Substitutions in a minibinder against a bleomycin resistance protein

The target is the bleomycin resistance protein from Pseudoalteromonas.

Target sequence: MTFHSPIPIIRSFDKQVAHAFYIEFLGFKIDWQHQYQADLPMYMQISKDTCILHLSEHYGDASPGMSIRIGCDDLKSYHTHLIKKQFKHARPDIIVQPWGLEMAISDPFGNKLIFFQSAE

Starting binder sequence: DAYVERVLEDLLEQVRRRGHVSEYYDERRGRWLRVDPGLTELLQLFLRMSPDEQEYLRPVAERRVRRFLRNQ

Predicted structure:
């Protein structure tokens, strides 16, 4: 028996704001979404390559202020791609750490995404 | 909507002063309304954000207050 990668649940307060940030800016795709009615909470799965995240508008599924580290193979290329999109005032920088490269981005709901590329 | 905006500012002031809001006196209905925990959570987050982040999220907060007023 083997455990697999966790799927983080990220607190979202608005589908359109989340879509602009996670899909349009960060380049995730929507795998599926679930909502009983337009005024009821949305729950969705998004992914990019093998990275899978959930976004939940349900109170209690998650709290804002979560930090997530996401490993990638070529952080500099992803950084260049994001800068060209000019999402609002977002100008994330790559920070050099002893353990590798990092790029921190805050989402619209107070969550923090840390993209990293490990040193050898 | 001016009423929604006023209610939002009233709720934010209560959270600013007390850190929390669970009830709101609705002048149009003449009675107290219960503020659900999800709305309270959004308002608490809103007050911790920068002015630029608040401006971006304000339409979300207004939509949520409109829903709160409608679902009573």

All structures and binding changes here are computed predictions, not laboratory measurements.

What does E41L+V60I do to the starting design?

Result: The variant is predicted to bind far more weakly, and the model cannot place it reliably. In the starting design, binder Glu41 on helix 2 forms a salt bridge with target Arg11, while binder Val60 on helix 3 rests against target Phe13, Asp14 and Val17. Leucine cannot keep that bridge, a plausible cause, though the bulkier isoleucine may contribute. The start remains the working design.

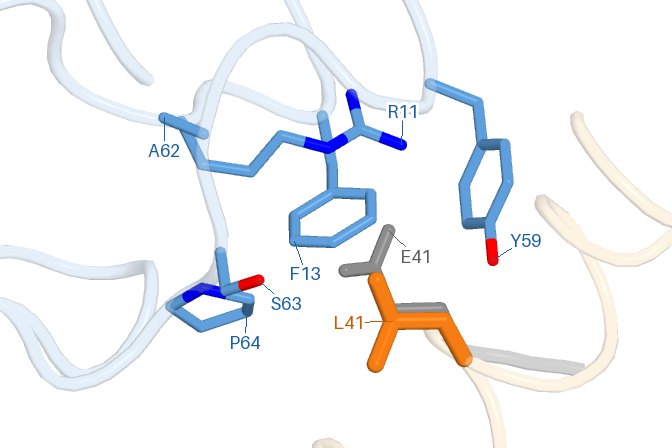
E41L laid onto the earlier pose near target Arg11, Phe13 and Tyr59, with the old side chain gray, the new one orange and target residues blue. Dashes in these pictures mark polar contacts in a single prediction; the discussion ignores those that don't recur across predictions.

How does L45V+Y56R fare?

Result: Predicted binding is about the same, and the pair is not kept. On helix 2, the shorter Val45 still meets target Phe13 and Pro64 but loses Phe109. On helix 3, Arg56 trades the tyrosine's contacts with target Val17, Lys88 and Pro108 for a hydrogen bond to His89. Gains and losses may cancel.

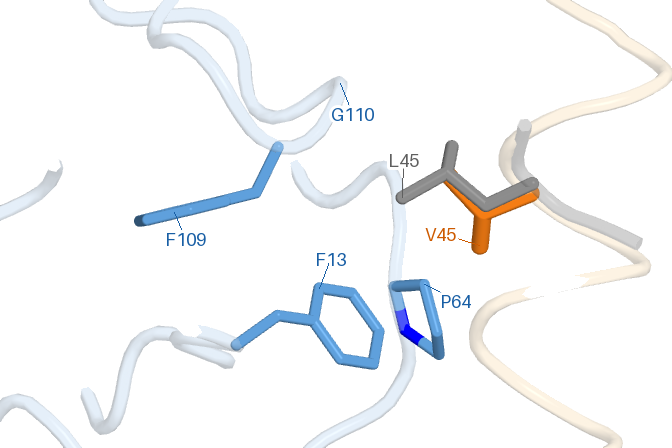
L45V beside target Phe13, Pro64 and Phe109.

What about L45F alone?

Result: It is predicted to impair binding severely and is dropped. Binder Leu45 sits in a hydrophobic patch formed by target Phe13, Pro64 and Phe109. A rigid ring may fit poorly in this version of the binder, but there is no dependable structure to confirm that.

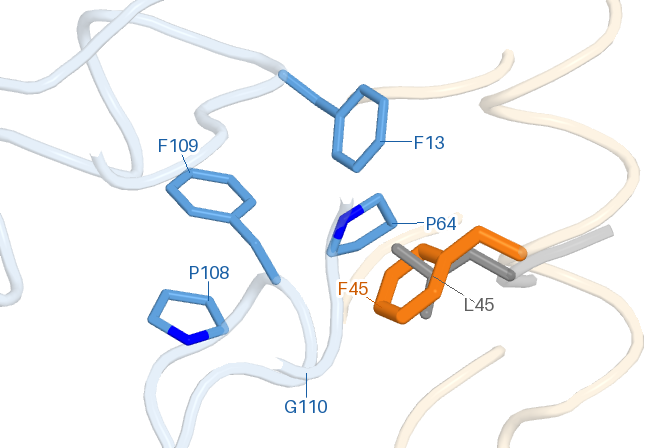
L45F with target Phe13, Pro64 and Phe109.

What happens with L42F?

Result: The variant is predicted to bind more tightly and becomes the working design. This helix 2 position touches target Phe13 before and after, so an aromatic partner may suit that ring better. Elsewhere, binder Arg64 gains a hydrogen bond to the target's Phe13 backbone, and binder Tyr56 shifts from target Lys88 to His89. Binder Leu57 and Val60 lose touch with target Phe109 and Phe13, respectively.

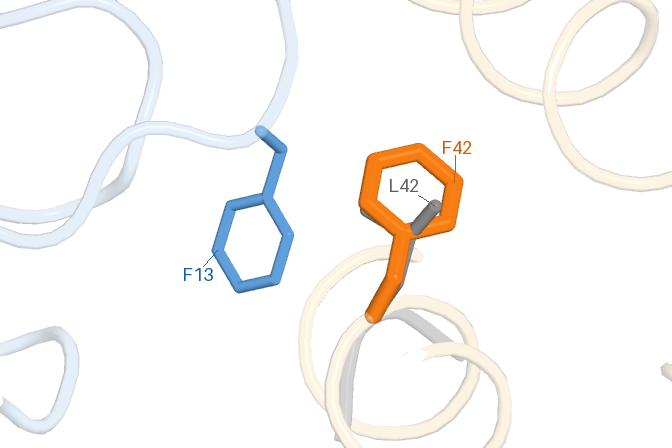
L42F next to target Phe13.

How does R63N+R70A compare?

Result: By the model, it is far less likely to bind, and it is discarded. These helix 3 arginines form salt bridges, Arg63 with target Asp14 and Arg70 with target Asp39. Neutral replacements yield no reliable complex, suggesting that at least one of the charge pairs matters.

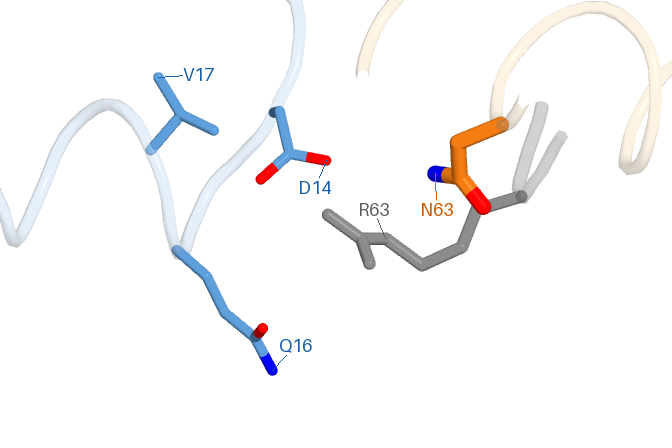
R63N near target Asp14, Gln16 and Val17.

What is the effect of F42I+N71H?

Result: The pair is predicted to be very harmful, leaving the binder's placement uncertain, and is not adopted. Branched isoleucine may cover target Phe13 less well than the binder's Phe42 ring does. Binder Asn71, at the end of helix 3, only grazes target Asp39, but its replacement could also play a part.

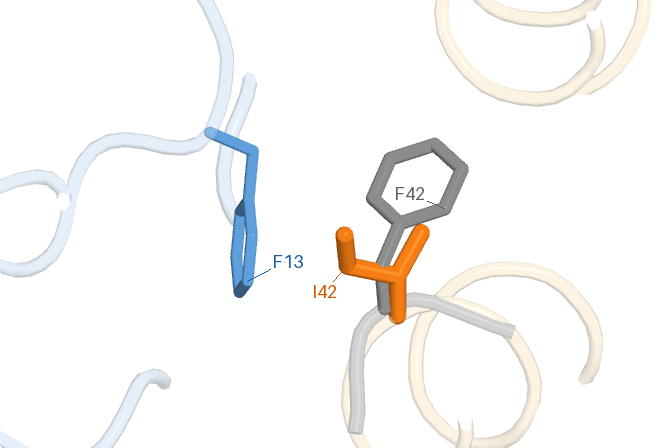
F42I beside target Phe13.

Where does L45F+Y56F lead?

Result: Binding is predicted to be weaker, so the working design stands. Binder Phe45 keeps the leucine's contacts with target Phe13, Pro64 and Phe109, although binder Met49 loses its contact with that last residue. Without its hydroxyl, the ring at position 56 stays on target Val17 but moves from His89 and Pro108 to Phe87 and Lys88. Either rearrangement could be responsible.

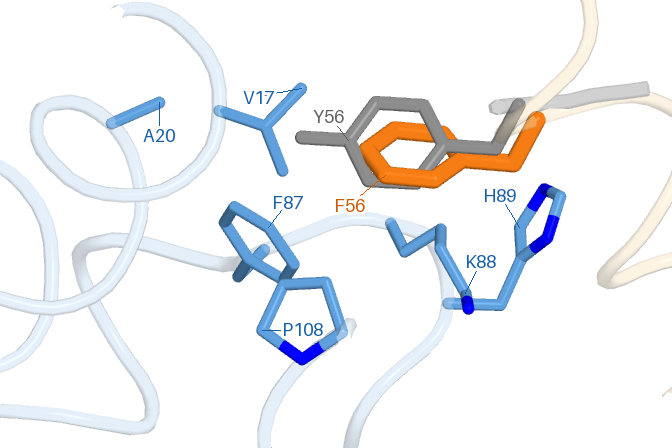
Y56F among target Val17, Phe87, Lys88, His89 and Pro108.

And L45F+N71M?

Result: This combination is predicted to be harmless, but offers no gain and is not kept. Binder Phe45 again occupies the leucine's patch, and binder Met49 again loses target Phe109. Met71 lies more fully against target Asp39 than the asparagine does, which might offset a cost. The effect of L45F thus seems to depend on the surrounding sequence.

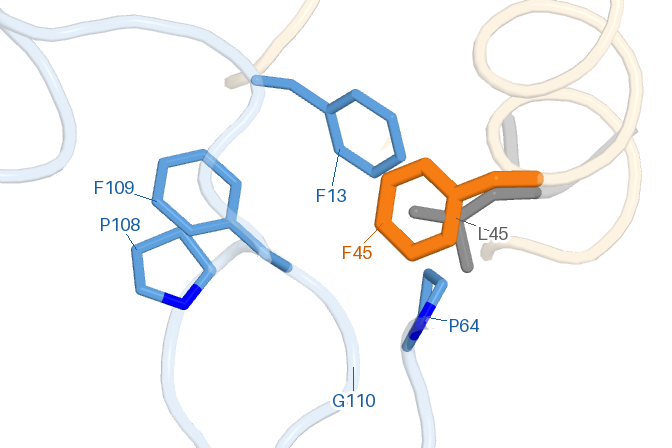
L45F near target Phe13, Pro64, Pro108 and Phe109.

What does G38I+R64I change?

Result: The variant is predicted to bind much more weakly and is set aside, with no trustworthy pose. Binder Gly38 on helix 2 skims target Arg11, Phe13 and Tyr59, so there may be little room for isoleucine. R64I removes the hydrogen bond to the target's Phe13 backbone, but also a positive charge close to target Arg11. The effects cannot be separated.

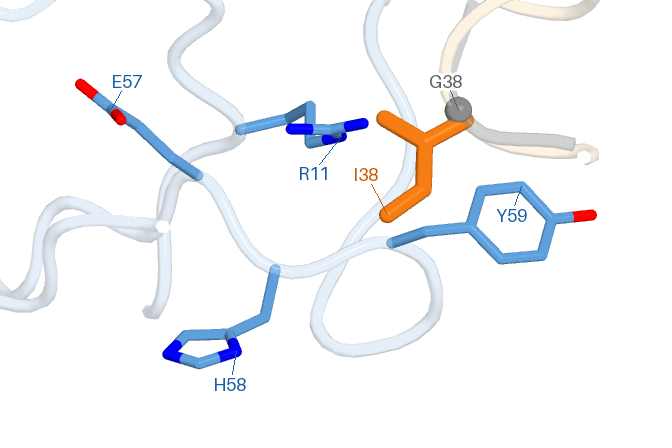
G38I laid onto the earlier pose near target Arg11, Glu57, His58 and Tyr59.

How does the model respond to F42Y+R67E?

Result: It predicts greatly impaired binding and settles on no clear arrangement, so neither substitution stays. Tyr42 brings a polar hydroxyl to the hydrophobic contact with target Phe13. On helix 3, Glu67 puts a negative charge where arginine lightly brushes target Asp39. Hydroxyl burial and charge repulsion are both possible explanations.

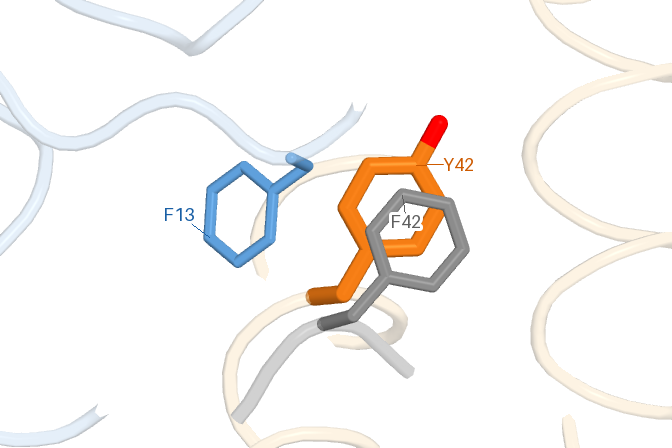
F42Y alongside target Phe13.

What comes of E53H+V60A?

Result: The pair is predicted to improve binding and joins L42F in the working design. Binder Glu53 on helix 3 has no lasting target contact, whereas histidine donates a hydrogen bond to the backbone of target Pro108. The smaller Ala60 keeps the valine's contact with target Asp14, and binder Arg63 now also touches and hydrogen-bonds to target Gln16. The histidine's bond, the room freed by alanine, or both may help.

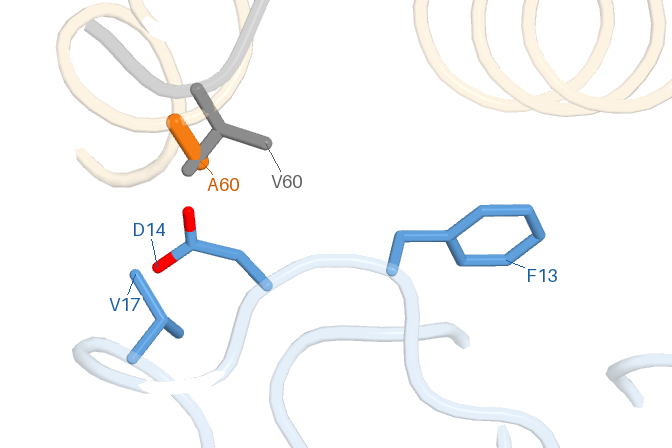
V60A with target Phe13, Asp14 and Val17.

How does E41Y+F42V turn out?

Result: The variant is much less likely to bind, by the model, and is dropped without a credible pose. Tyrosine cannot reproduce the salt bridge from binder Glu41 to target Arg11, and valine offers target Phe13 less surface than phenylalanine. Either loss could unsettle helix 2 on the target.

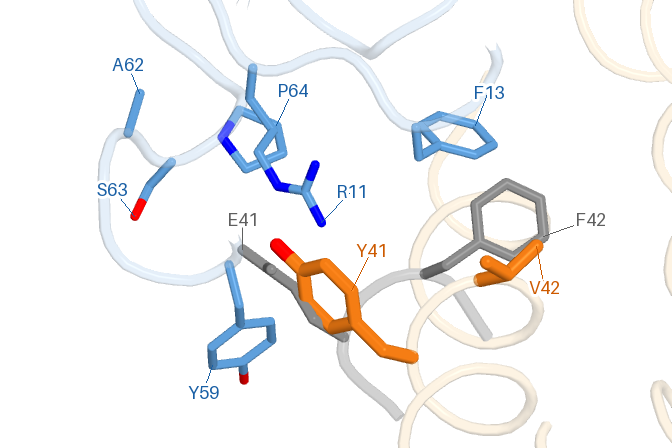
E41Y+F42V near target Arg11, Phe13, Tyr59 and Pro64.

What does R18N+P51A do?

Result: Predicted binding is essentially unchanged, and the working design stays as it is. Binder positions 18, on helix 1, and 51, on helix 3, make no persistent target contact before or after, which probably explains the tolerance.

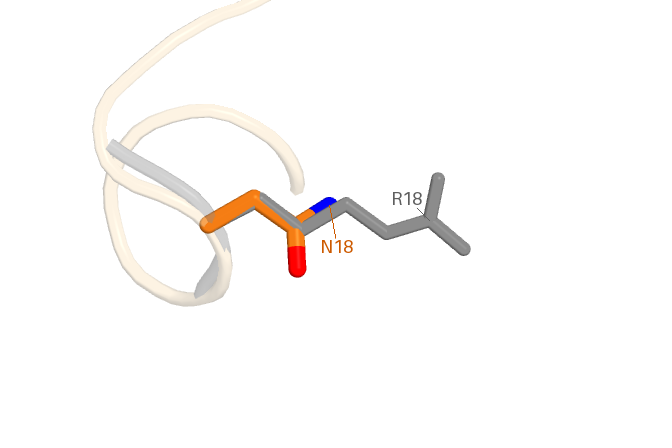
R18N, with no target residue close enough to be drawn.

What follows from M49L+L57G?

Result: The substitutions are predicted to be very harmful and are not kept. Binder Met49, in a loop, only brushes target Pro108, while binder Leu57 rests on target Val17. Glycine removes that hydrophobic side chain and may loosen helix 3. The variant cannot be placed with confidence, and M49L may share responsibility.

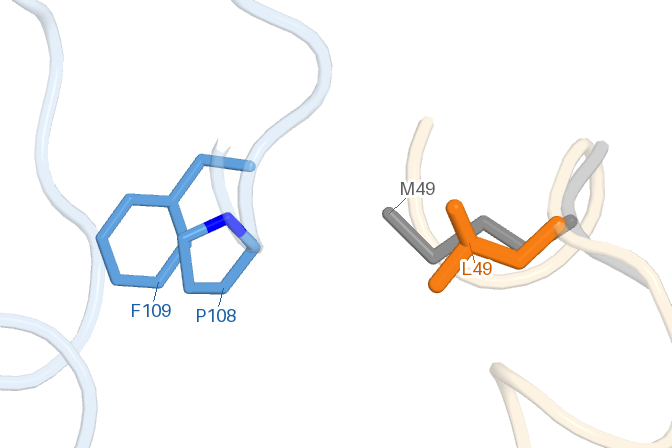
M49L laid onto the earlier pose beside target Pro108 and Phe109.

How does E41Q+R63A fare?

Result: Far weaker binding is predicted, with no dependable complex, and the variant is discarded. Gln41 retains the glutamate's size but lacks the charge that pairs with target Arg11. Ala63 can neither bridge to target Asp14 nor hydrogen-bond to Gln16. This again points to the charge pairs, without isolating either.

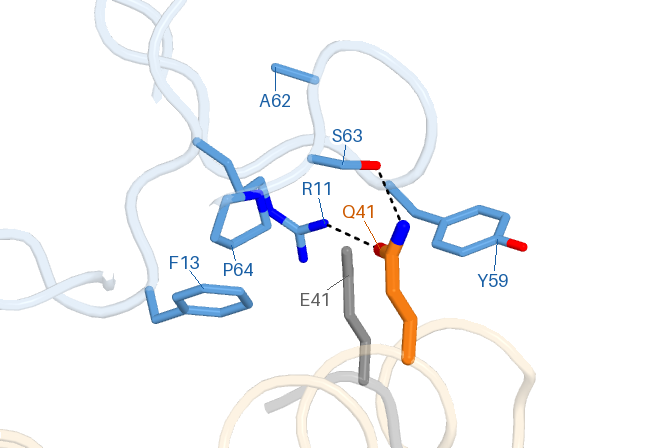
E41Q near target Arg11, Phe13 and Tyr59.

What happens with R64Y+N71R?

Result: The pair is predicted to be helpful and is carried forward. Binder Tyr64 gives up the hydrogen bond to the backbone of target Phe13 and only grazes that residue, but it removes the like charge near target Arg11. Binder Arg71 keeps the asparagine's contact with target Asp39, reaches Leu40 and hydrogen-bonds to Gln37. The gain could come from less repulsion, a longer reach along this target loop, or both.

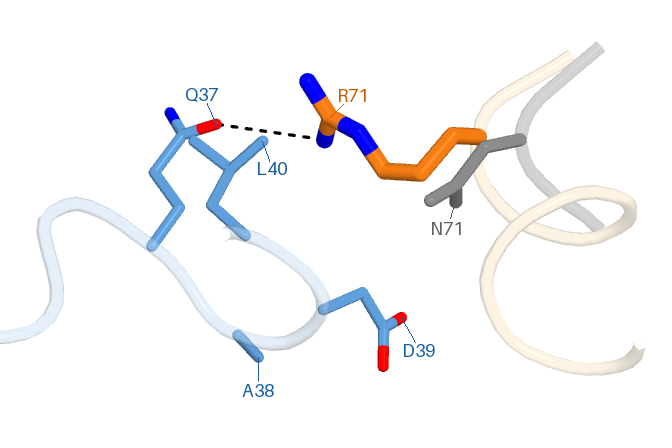
N71R beside target Gln37, Asp39 and Leu40.

Which design is best overall?

It is L42F+E53H+V60A+R64Y+N71R, which has a confidently modelled interface and is predicted to bind far more tightly than the start.

Final sequence: DAYVERVLEDLLEQVRRRGHVSEYYDERRGRWLRVDPGLTEFLQLFLRMSPDHQEYLRPAAERYVRRFLRRQ

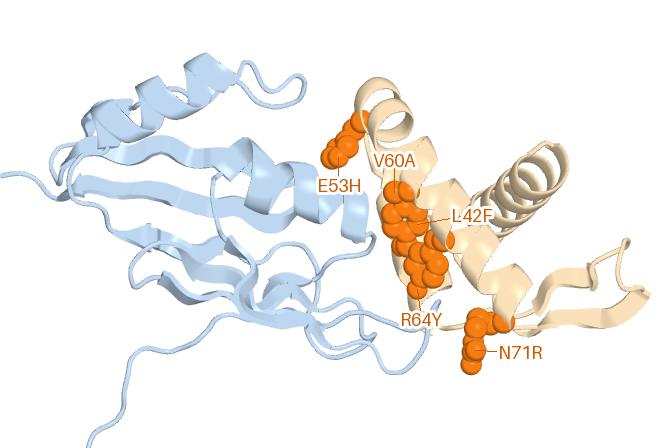
The whole final complex, with the target pale blue, the binder pale orange and side chains that differ from the start as orange spheres.

What does this target want from a binder?

The predictions favor a hydrophobic center on target Phe13, Pro64 and Phe109, met by phenylalanine at binder position 42 and leucine at 45. L42F is the only gain traced to a single substitution. Beside this center, binder Pro37 meets target Tyr59, and binder Tyr56 and Leu57 cover target Val17, His89 and Pro108.

Around these, the predictions favor complementary charges: binder Glu41 opposite target Arg11, binder Arg63 opposite target Asp14 and Gln16, and binder Arg67, Arg70 and Arg71 along the target's Asp39 loop. They also favor a hydrogen-bond donor at binder position 53, a small residue at 60 and an uncharged tyrosine at 64, although these, like Arg71, are supported only as members of pairs.

The variants the model disfavors most include those that remove the salt bridges, put an acid near target Asp39, replace binder Phe42 with isoleucine, valine or tyrosine, enlarge binder Gly38, or reduce binder Leu57 to glycine. These cautions all come from paired substitutions. Phenylalanine at binder position 45 is also best avoided, since no variant carrying it improves predicted binding.